The target is a transcriptional regulator LacI/GalR-like sensor domain-containing protein: MFKTGEIYITPDDRDLVQIVKNAKSKHLKIGNEIGIISYNDSTLKEVVDNGITTISTDFIKMGQTLANMILNRSKRLVENSCSLIIRNSL

The starting binder is a 116-residue nanobody: QVQLQESGGGLVQPGGSLRLSCAASGDVSNLDVYGWYRQSPGKQRELVATIASNGTRVHVYSVKGRFTISRENAKNAWYLQMNSLKPEDTGVYYCHAEDSYYRDSWGQGTQVTVSS

In silico complex, binder last:
Amino acid sequence: MFKTGEIYITPDDRDLVQIVKNAKSKHLKIGNEIGIISYNDSTLKEVVDNGITTISTDFIKMGQTLANMILNRSKRLVENSCSLIIRNSL
Amino acid sequence: QVQLQESGGGLVQPGGSLRLSCAASGDVSNLDVYGWYRQSPGKQRELVATIASNGTRVHVYSVKGRFTISRENAKNAWYLQMNSLKPEDTGVYYCHAEDSYYRDSWGQGTQVTVSS
């Protein structure tokens, strides 16, 4: 699980491209030194870097999904209400 | 029951700063996750930042380097420090909390207006 630095959510793909480019230019290891969660999954996000964690839900369920992920709580309740795909960016 | 009250909103010039505060009262012992959301006119409410009881913080990328969420455990309060404000930050800001039973609580909202 991610332990160092800040975690950022990218609501659109332009922000995702920007943060990935910035992390590479600063030699930050995505998934270790910087965390990235992208909104809305796509097959491209499986292959960007070493895979980008994505979340697909309404804004209310996003807080519940993030809480479960941050605190390592049971995924059962979260999975009933949202789509979370954990990859190596987190 | 948990009640949330925001404060600290207002009118500020571009480049200015504001500090939003949220105070929680009622049955606060089980709160685990604390957040700030915002809603611009004509748009859906969006996550700005969240902080968990373990200290982990998440921010939306558009506020990177400008906004910081923090929490004061002893007072059941959390804050959003907003620096370098831009007109696109204008909106109603809502504090949010979730307890260990996945129950959500929301504040009434405080208006933030960034305008010259």

The site combines a target strand with a helical surface. Binder His59 and Tyr61 pair their backbones with the strand at target Ile7 and Ile9. The nanobody's three variable loops (CDRs) and framework also cover the helix carrying target Phe59, Gln64, Ala67, Ile70 and Leu71, with target Arg73 just beyond it.

All structures here are computed, so every effect on binding is a prediction rather than a measurement. Numbering runs sequentially along each chain, not by an antibody scheme. Mutations are always in the binder, and each candidate is built from and compared with the current lead, the best design so far.

## Candidate 1

Tyr102 in CDR3 hydrogen-bonds to target Asn68. Could p.Tyr102Arg give the binder a tighter hold on the target?

Result: Yes, a tighter hold is predicted, and this becomes the current lead. Arginine keeps the hydrogen bond and also rests against Asn68, perhaps because its flexible chain fits the helix surface more closely.

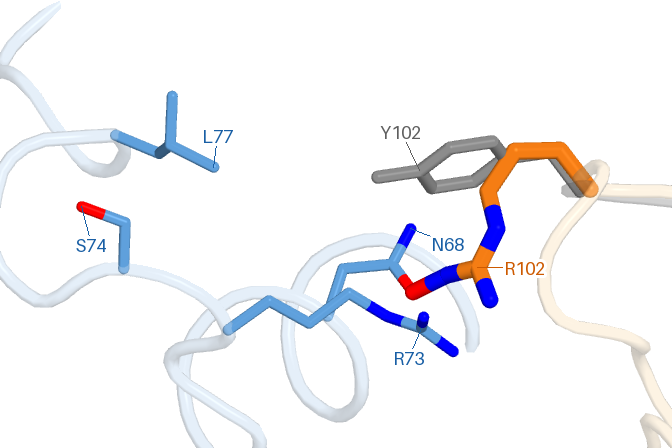
p.Tyr102Arg near target Asn68 and Arg73, with the old side chain gray, the new one orange and target residues blue. These views use one predicted model apiece and draw its polar contacts as dashes; a bond that most other predictions lack is treated as absent in the text.

## Candidate 2

Asp32 in CDR1 lies against target Leu71, Asn54 in CDR2 grazes target Ile70 and Leu71, and Arg102 bonds to target Asn68. Predict the direction in which p.Asp32Tyr, p.Asn54Ser and p.Arg102Tyr shift affinity.

Result: Downward; predicted affinity drops. Tyr32 meets target Asn72 and Arg73, Ser54 only skims Leu71, and Tyr102 finds no lasting partner. Undoing the earlier arginine gain plausibly contributes.

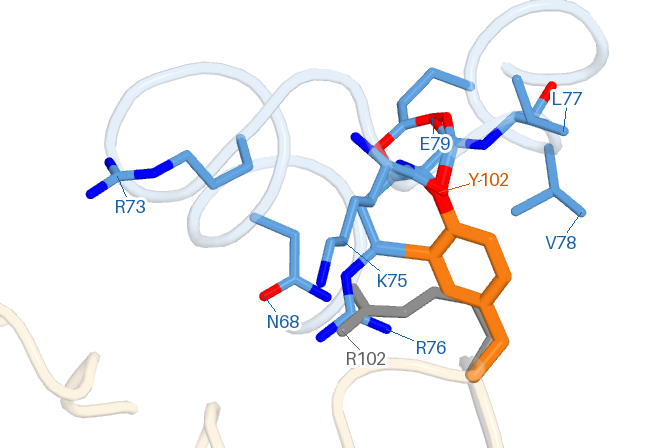
p.Arg102Tyr near target Asn68, Arg73 and Leu77.

## Candidate 3

Ser100 in CDR3 makes no consistent contact with the target. After p.Ser100Arg, how well does this binder bind?

Result: About as well as before, by prediction, so the current lead stays. Arg100 merely brushes target Arg73 and seems too peripheral to matter much.

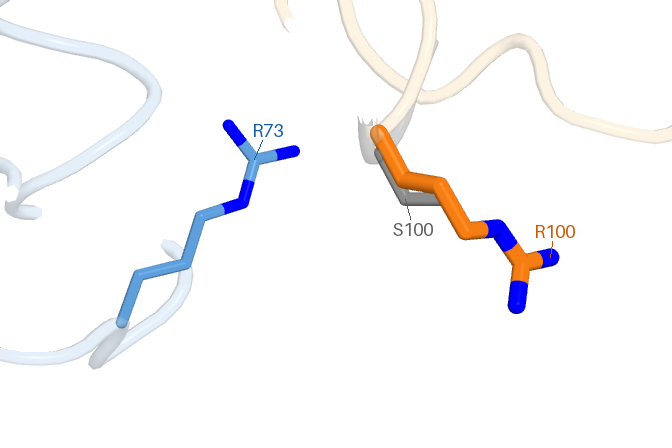
p.Ser100Arg beside target Arg73.

## Candidate 4

Val33 in CDR1 sits against target Ala67, Asn54 grazes target Ile70 and Leu71, and His96 in CDR3 has no stable contact. Say what p.Val33Met, p.Asn54Phe and p.His96Lys do to the interaction.

Result: They loosen the modelled interaction. Met33 and Phe54 both reach Leu71, but binder Ala52 loses it, and binder Arg102 loses its bond to target Asn68. Lys96 hovers by target Ile60, Gly63 and Gln64. Crowding around Leu71 or an unpaired lysine charge could be responsible.

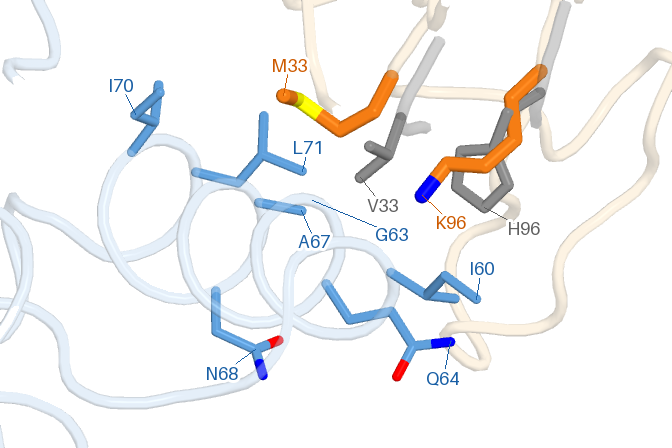
p.Val33Met and p.His96Lys with target Ile60, Gln64, Ala67 and Leu71.

## Candidate 5

Asp32 touches target Leu71, and Glu98 in CDR3 leans on target Gln64. Could p.Asp32Ala and p.Glu98Leu give the binder a tighter hold?

Result: No, the computed hold stays similar, and neither mutation is kept. Both new residues retain the same partners, suggesting that these contacts do not require a negative charge.

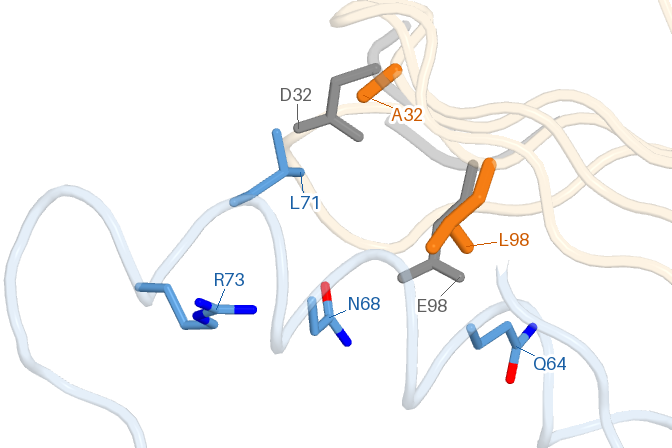
p.Glu98Leu and p.Asp32Ala with target Gln64, Leu71 and Arg73.

## Candidate 6

Val33 contacts target Ala67. In CDR2, Thr56 touches target Ile70, while His59 pairs with the strand and lies against target Tyr8. Tyr101 in CDR3 has no regular partner. Predict the direction in which p.Val33Met, p.Thr56Ile, p.His59Phe and p.Tyr101Ser shift affinity.

Result: Upward; affinity is expected to rise, and all four enter the current lead. Ile56 nestles among target Phe2, Lys3, Thr4, Ile7 and Ile70. Phe59 adds target Glu6, Met33 adds target Leu66 and Leu71, and Ser101 remains unengaged. Binder Arg57 gains a backbone bond to target Gly5 but loses a salt bridge to Glu6, and binder Arg102 loses its bond to target Asn68. Fuller nonpolar packing and longer strand pairing probably outweigh these losses, though no single mutation can be credited.

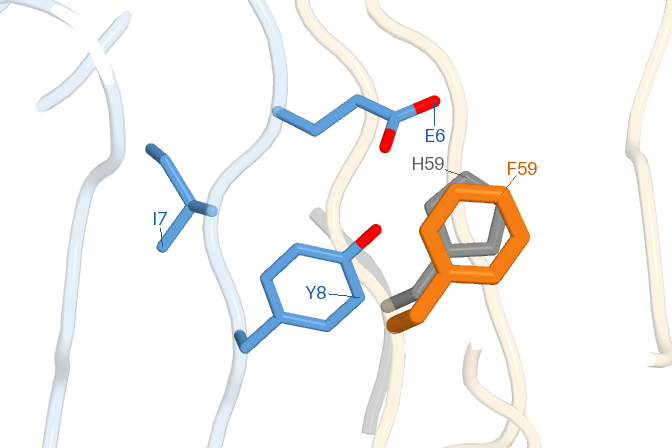
p.His59Phe with target Glu6, Ile7 and Tyr8.

## Candidate 7

Ser53 in CDR2 skims target Leu71, and Phe59 covers target Glu6 and Tyr8 along the paired strand. After p.Ser53Leu and p.Phe59Glu, how well does this binder bind?

Result: Much less well, by prediction. No reliable bound arrangement emerges, so there are no new contacts to read. Swapping an aromatic ring for an acid beside Glu6 may disrupt the pairing, although Leu53 could also contribute.

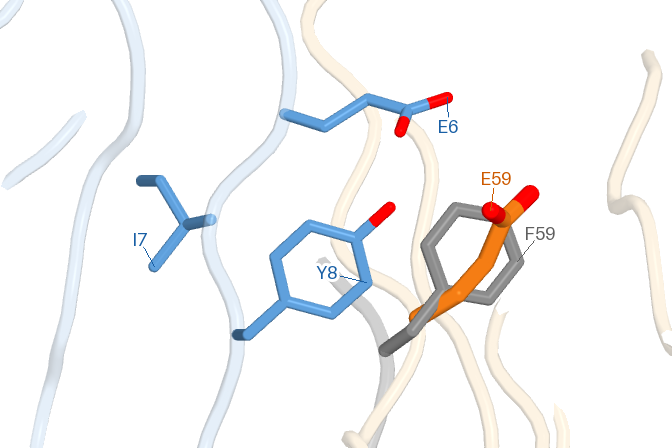
p.Phe59Glu laid onto the current lead's pose, with target Glu6, Ile7 and Tyr8.

## Candidate 8

Ile56 fills the patch around target Phe2, Ile7 and Ile70, and its CDR2 neighbour Arg57 makes backbone bonds to target Gly5 and Ile7. Say what p.Ile56Thr and p.Arg57Glu do to the interaction.

Result: They greatly loosen the predicted interaction, leaving the binder's placement uncertain. Threonine offers less nonpolar surface, and Glu57 may be repelled by target Glu6.

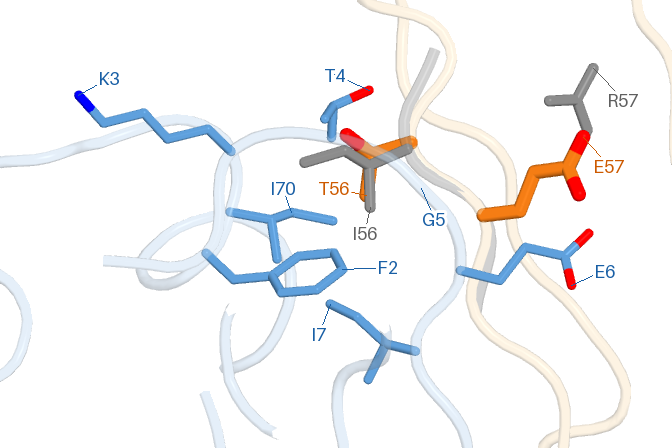
p.Ile56Thr and p.Arg57Glu laid onto the current lead's pose, with target Phe2, Glu6, Ile7 and Ile70.

## Candidate 9

Asp32 meets target Leu71, Ile56 occupies its patch by target Phe2, and Arg102 now rests on target Gln64 and Ala67, with a backbone-mediated bond to Gln64. Could p.Asp32Ile, p.Ile56Arg and p.Arg102Ile give a tighter hold?

Result: No, a looser hold is predicted. Arg56 bonds to the backbone of target Gly5 but gives up target Phe2, Lys3 and Thr4. Ile102 keeps only its packing against Gln64, while Ile32 still meets Leu71. The losses at 56 and 102 are the likely cost.

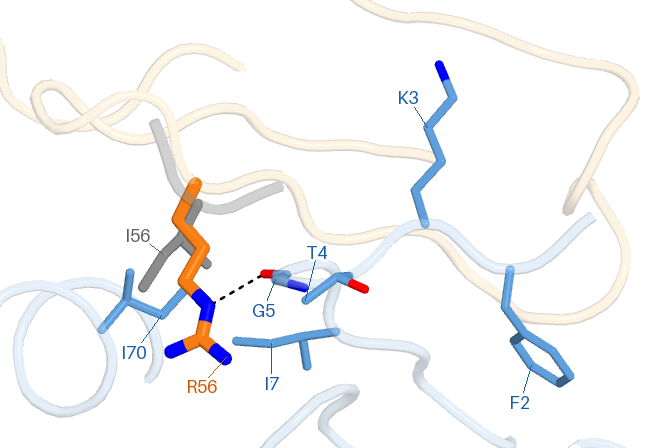
p.Ile56Arg with target Phe2, Gly5, Ile7 and Ile70.

## Candidate 10

Ile56 bridges the target's N-terminal stretch and target Ile70, while Phe59 spans target Glu6 and Tyr8. Predict the direction in which p.Ile56Ala and p.Phe59Ile shift affinity.

Result: Downward; computed affinity falls. Ala56 hardly reaches Ile70, and Ile59 preserves the backbone pairing and Tyr8 contact but loses Glu6. Binder Arg57 also loses its bond to target Gly5. Both replacements are nonpolar, so size and shape appear to matter too.

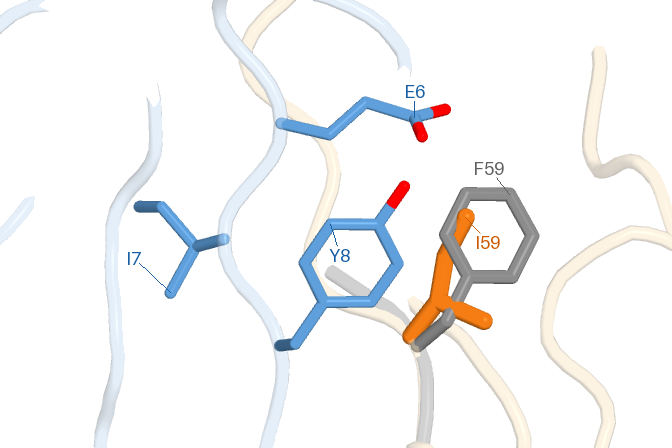
p.Phe59Ile with target Glu6, Ile7 and Tyr8.

## Candidate 11

Arg57 pairs with the backbone of target Gly5 and Ile7, and Arg102 engages target Gln64 and Ala67. After p.Arg57Glu and p.Arg102Val, how well does this binder bind?

Result: Far less well is the prediction, and no trustworthy complex forms in the model. Glu57 again accompanies a large drop, this time with Ile56 intact. That strengthens the case for repulsion from target Glu6 without isolating it.

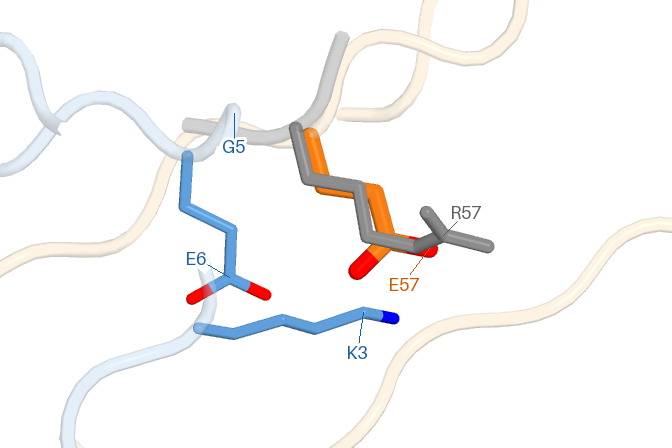
p.Arg57Glu with target Lys3, Gly5 and Glu6.

## Candidate 12

Met33 contacts target Leu66, Ala67 and Leu71, and Ile56 fills the patch by target Phe2. Phe59 covers target Glu6 and Tyr8, and Arg102 meets target Gln64 and Ala67. Say what p.Met33Val, p.Ile56Thr, p.Phe59His and p.Arg102Tyr do to the interaction.

Result: These returns to starting residues loosen the modelled interaction. Val33 keeps only Ala67, Thr56 only target Ile70, and His59 loses Glu6, while Tyr102 shifts to target Asn68 and Arg73. A restored salt bridge from binder Arg57 to Glu6 apparently cannot offset the reduced packing.

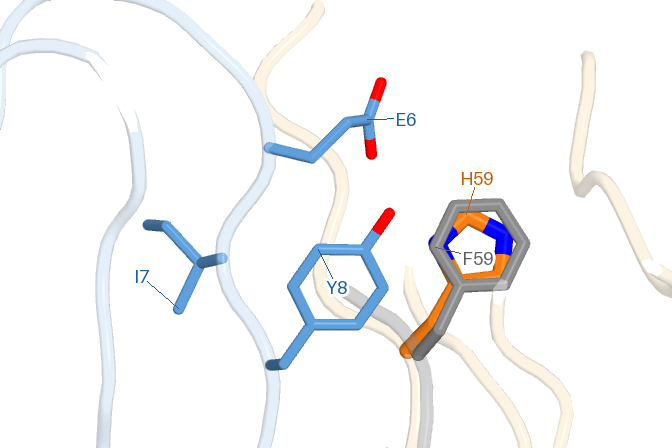
p.Phe59His with target Glu6, Ile7 and Tyr8.

## Candidate 13

Thr50 in CDR2 just reaches target Leu66. Glu98 lies against target Gly63 and Gln64, bonding to the latter's backbone. Could p.Thr50Gln and p.Glu98Leu give a tighter hold?

Result: Yes, the predicted hold tightens, and both join the current lead. Gln50 lightly touches Gly63 and Leu66, and Leu98 rests on Gln64, which explains little. The benefit may be indirect: binder framework residues Tyr37 and Leu47 gain contacts with target Ile60 and Met62, respectively, although binder Met33 loses target Leu66 and Leu71.

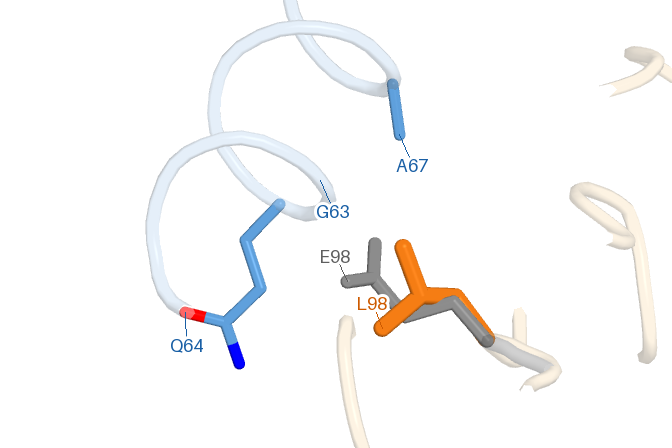
p.Glu98Leu with target Gly63, Gln64 and Ala67.

## Candidate 14

Val58 in CDR2 tucks against target Ile7 and Ile9. Predict the direction in which p.Val58Glu shifts affinity.

Result: Sharply downward in the prediction, with no dependable binding position. This mutation acts alone, and the likely reason is the cost of burying a charge against two isoleucines.

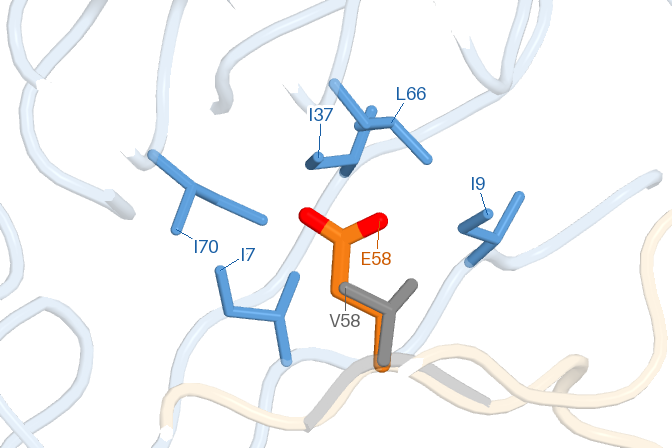
p.Val58Glu laid onto the current lead's pose, with target Ile7, Ile9, Leu66 and Ile70.

## Candidate 15

Met33 now touches target Ala67 and Ile70, and Gln50 brushes target Gly63 and Leu66. Asn54 bonds to the Ile70 backbone and meets target Leu71, while Phe59 covers target Glu6 and Tyr8. After p.Met33Val, p.Gln50Thr, p.Asn54Ser and p.Phe59His, how well does this binder bind?

Result: It is expected to bind far less well. Val33 retains only Ala67, Thr50 disengages, and Ser54 lacks the backbone bond. His59 stays paired and hydrogen-bonds to Glu6, but binder Tyr37 loses its bond to Gly63 and binder Leu47 leaves target Met62. Several small losses along the helix may add up.

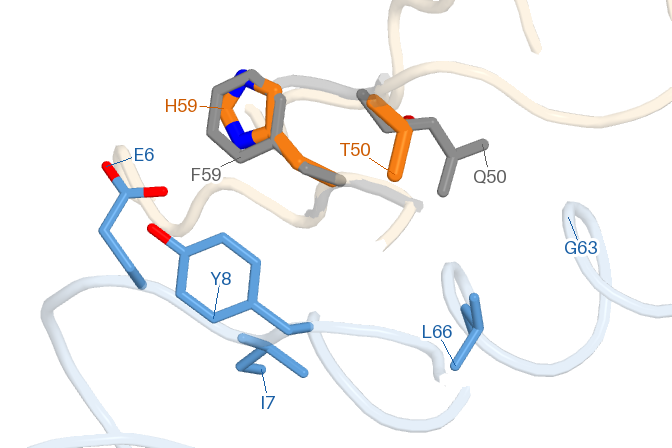
p.Phe59His and p.Gln50Thr with target Glu6, Tyr8, Gly63 and Leu66.

## Candidate 16

Val28 and Tyr34 in CDR1 have no persistent target contacts, and Leu98 rests on target Gln64. Say what p.Val28Thr, p.Tyr34Trp and p.Leu98Asp do to the interaction.

Result: They tighten the predicted interaction, and all three are kept. Asp98 hydrogen-bonds to Gln64 and forms a salt bridge with target Arg73, while binder Gln50 gains a bond to the backbone of target Gly63. A short acid seems well matched to this polar spot, though Thr28 and Trp34, still without lasting contacts, could help indirectly.

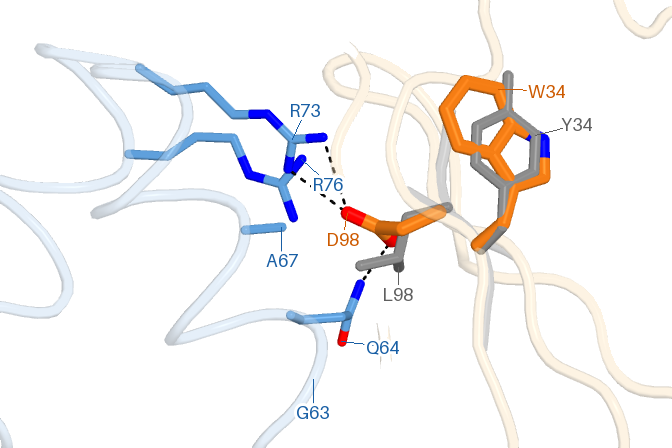
p.Leu98Asp and p.Tyr34Trp with target Gly63, Gln64 and Arg73.

## What this target wants

Candidate 16 is the best design overall, with predicted binding far better than at the start. It accumulates the changes from candidates 1, 6, 13 and 16.

Its sequence is: QVQLQESGGGLVQPGGSLRLSCAASGDTSNLDMWGWYRQSPGKQRELVAQIASNGIRVFVYSVKGRFTISRENAKNAWYLQMNSLKPEDTGVYYCHADDSSRRDSWGQGTQVTVSS

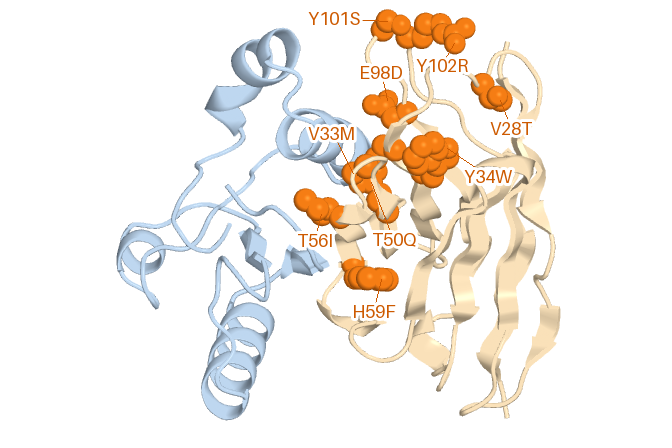
The final complex, with the target pale blue, the binder pale orange and side chains that differ from the start as orange spheres.

The predictions favor a binder whose residues 57, 59 and 61 pair their backbones with target Gly5, Ile7 and Ile9, supported by well-fitted nonpolar side chains. In the binder, these are Ile56 between target Phe2 and Ile70, Val58 against the strand's isoleucines, and aromatic Phe59 over target Glu6 and Tyr8. Binder Arg57 complements the charge of Glu6.

Along the helix, they favor binder Met33 against target Ala67, and hydrogen bonds to the target backbone from binder Tyr37, Gln50 and Asn54. They also favor binder Asp98 facing target Gln64 and Arg73, and arginine over tyrosine at binder position 102, although that residue has no firm contact in the final model.

Most of these preferences come from grouped mutations and remain inferences. The clearest thing to avoid is an acid at binder position 58. The predictions also argue against acids at 57 or 59, and against small or charged replacements for Ile56.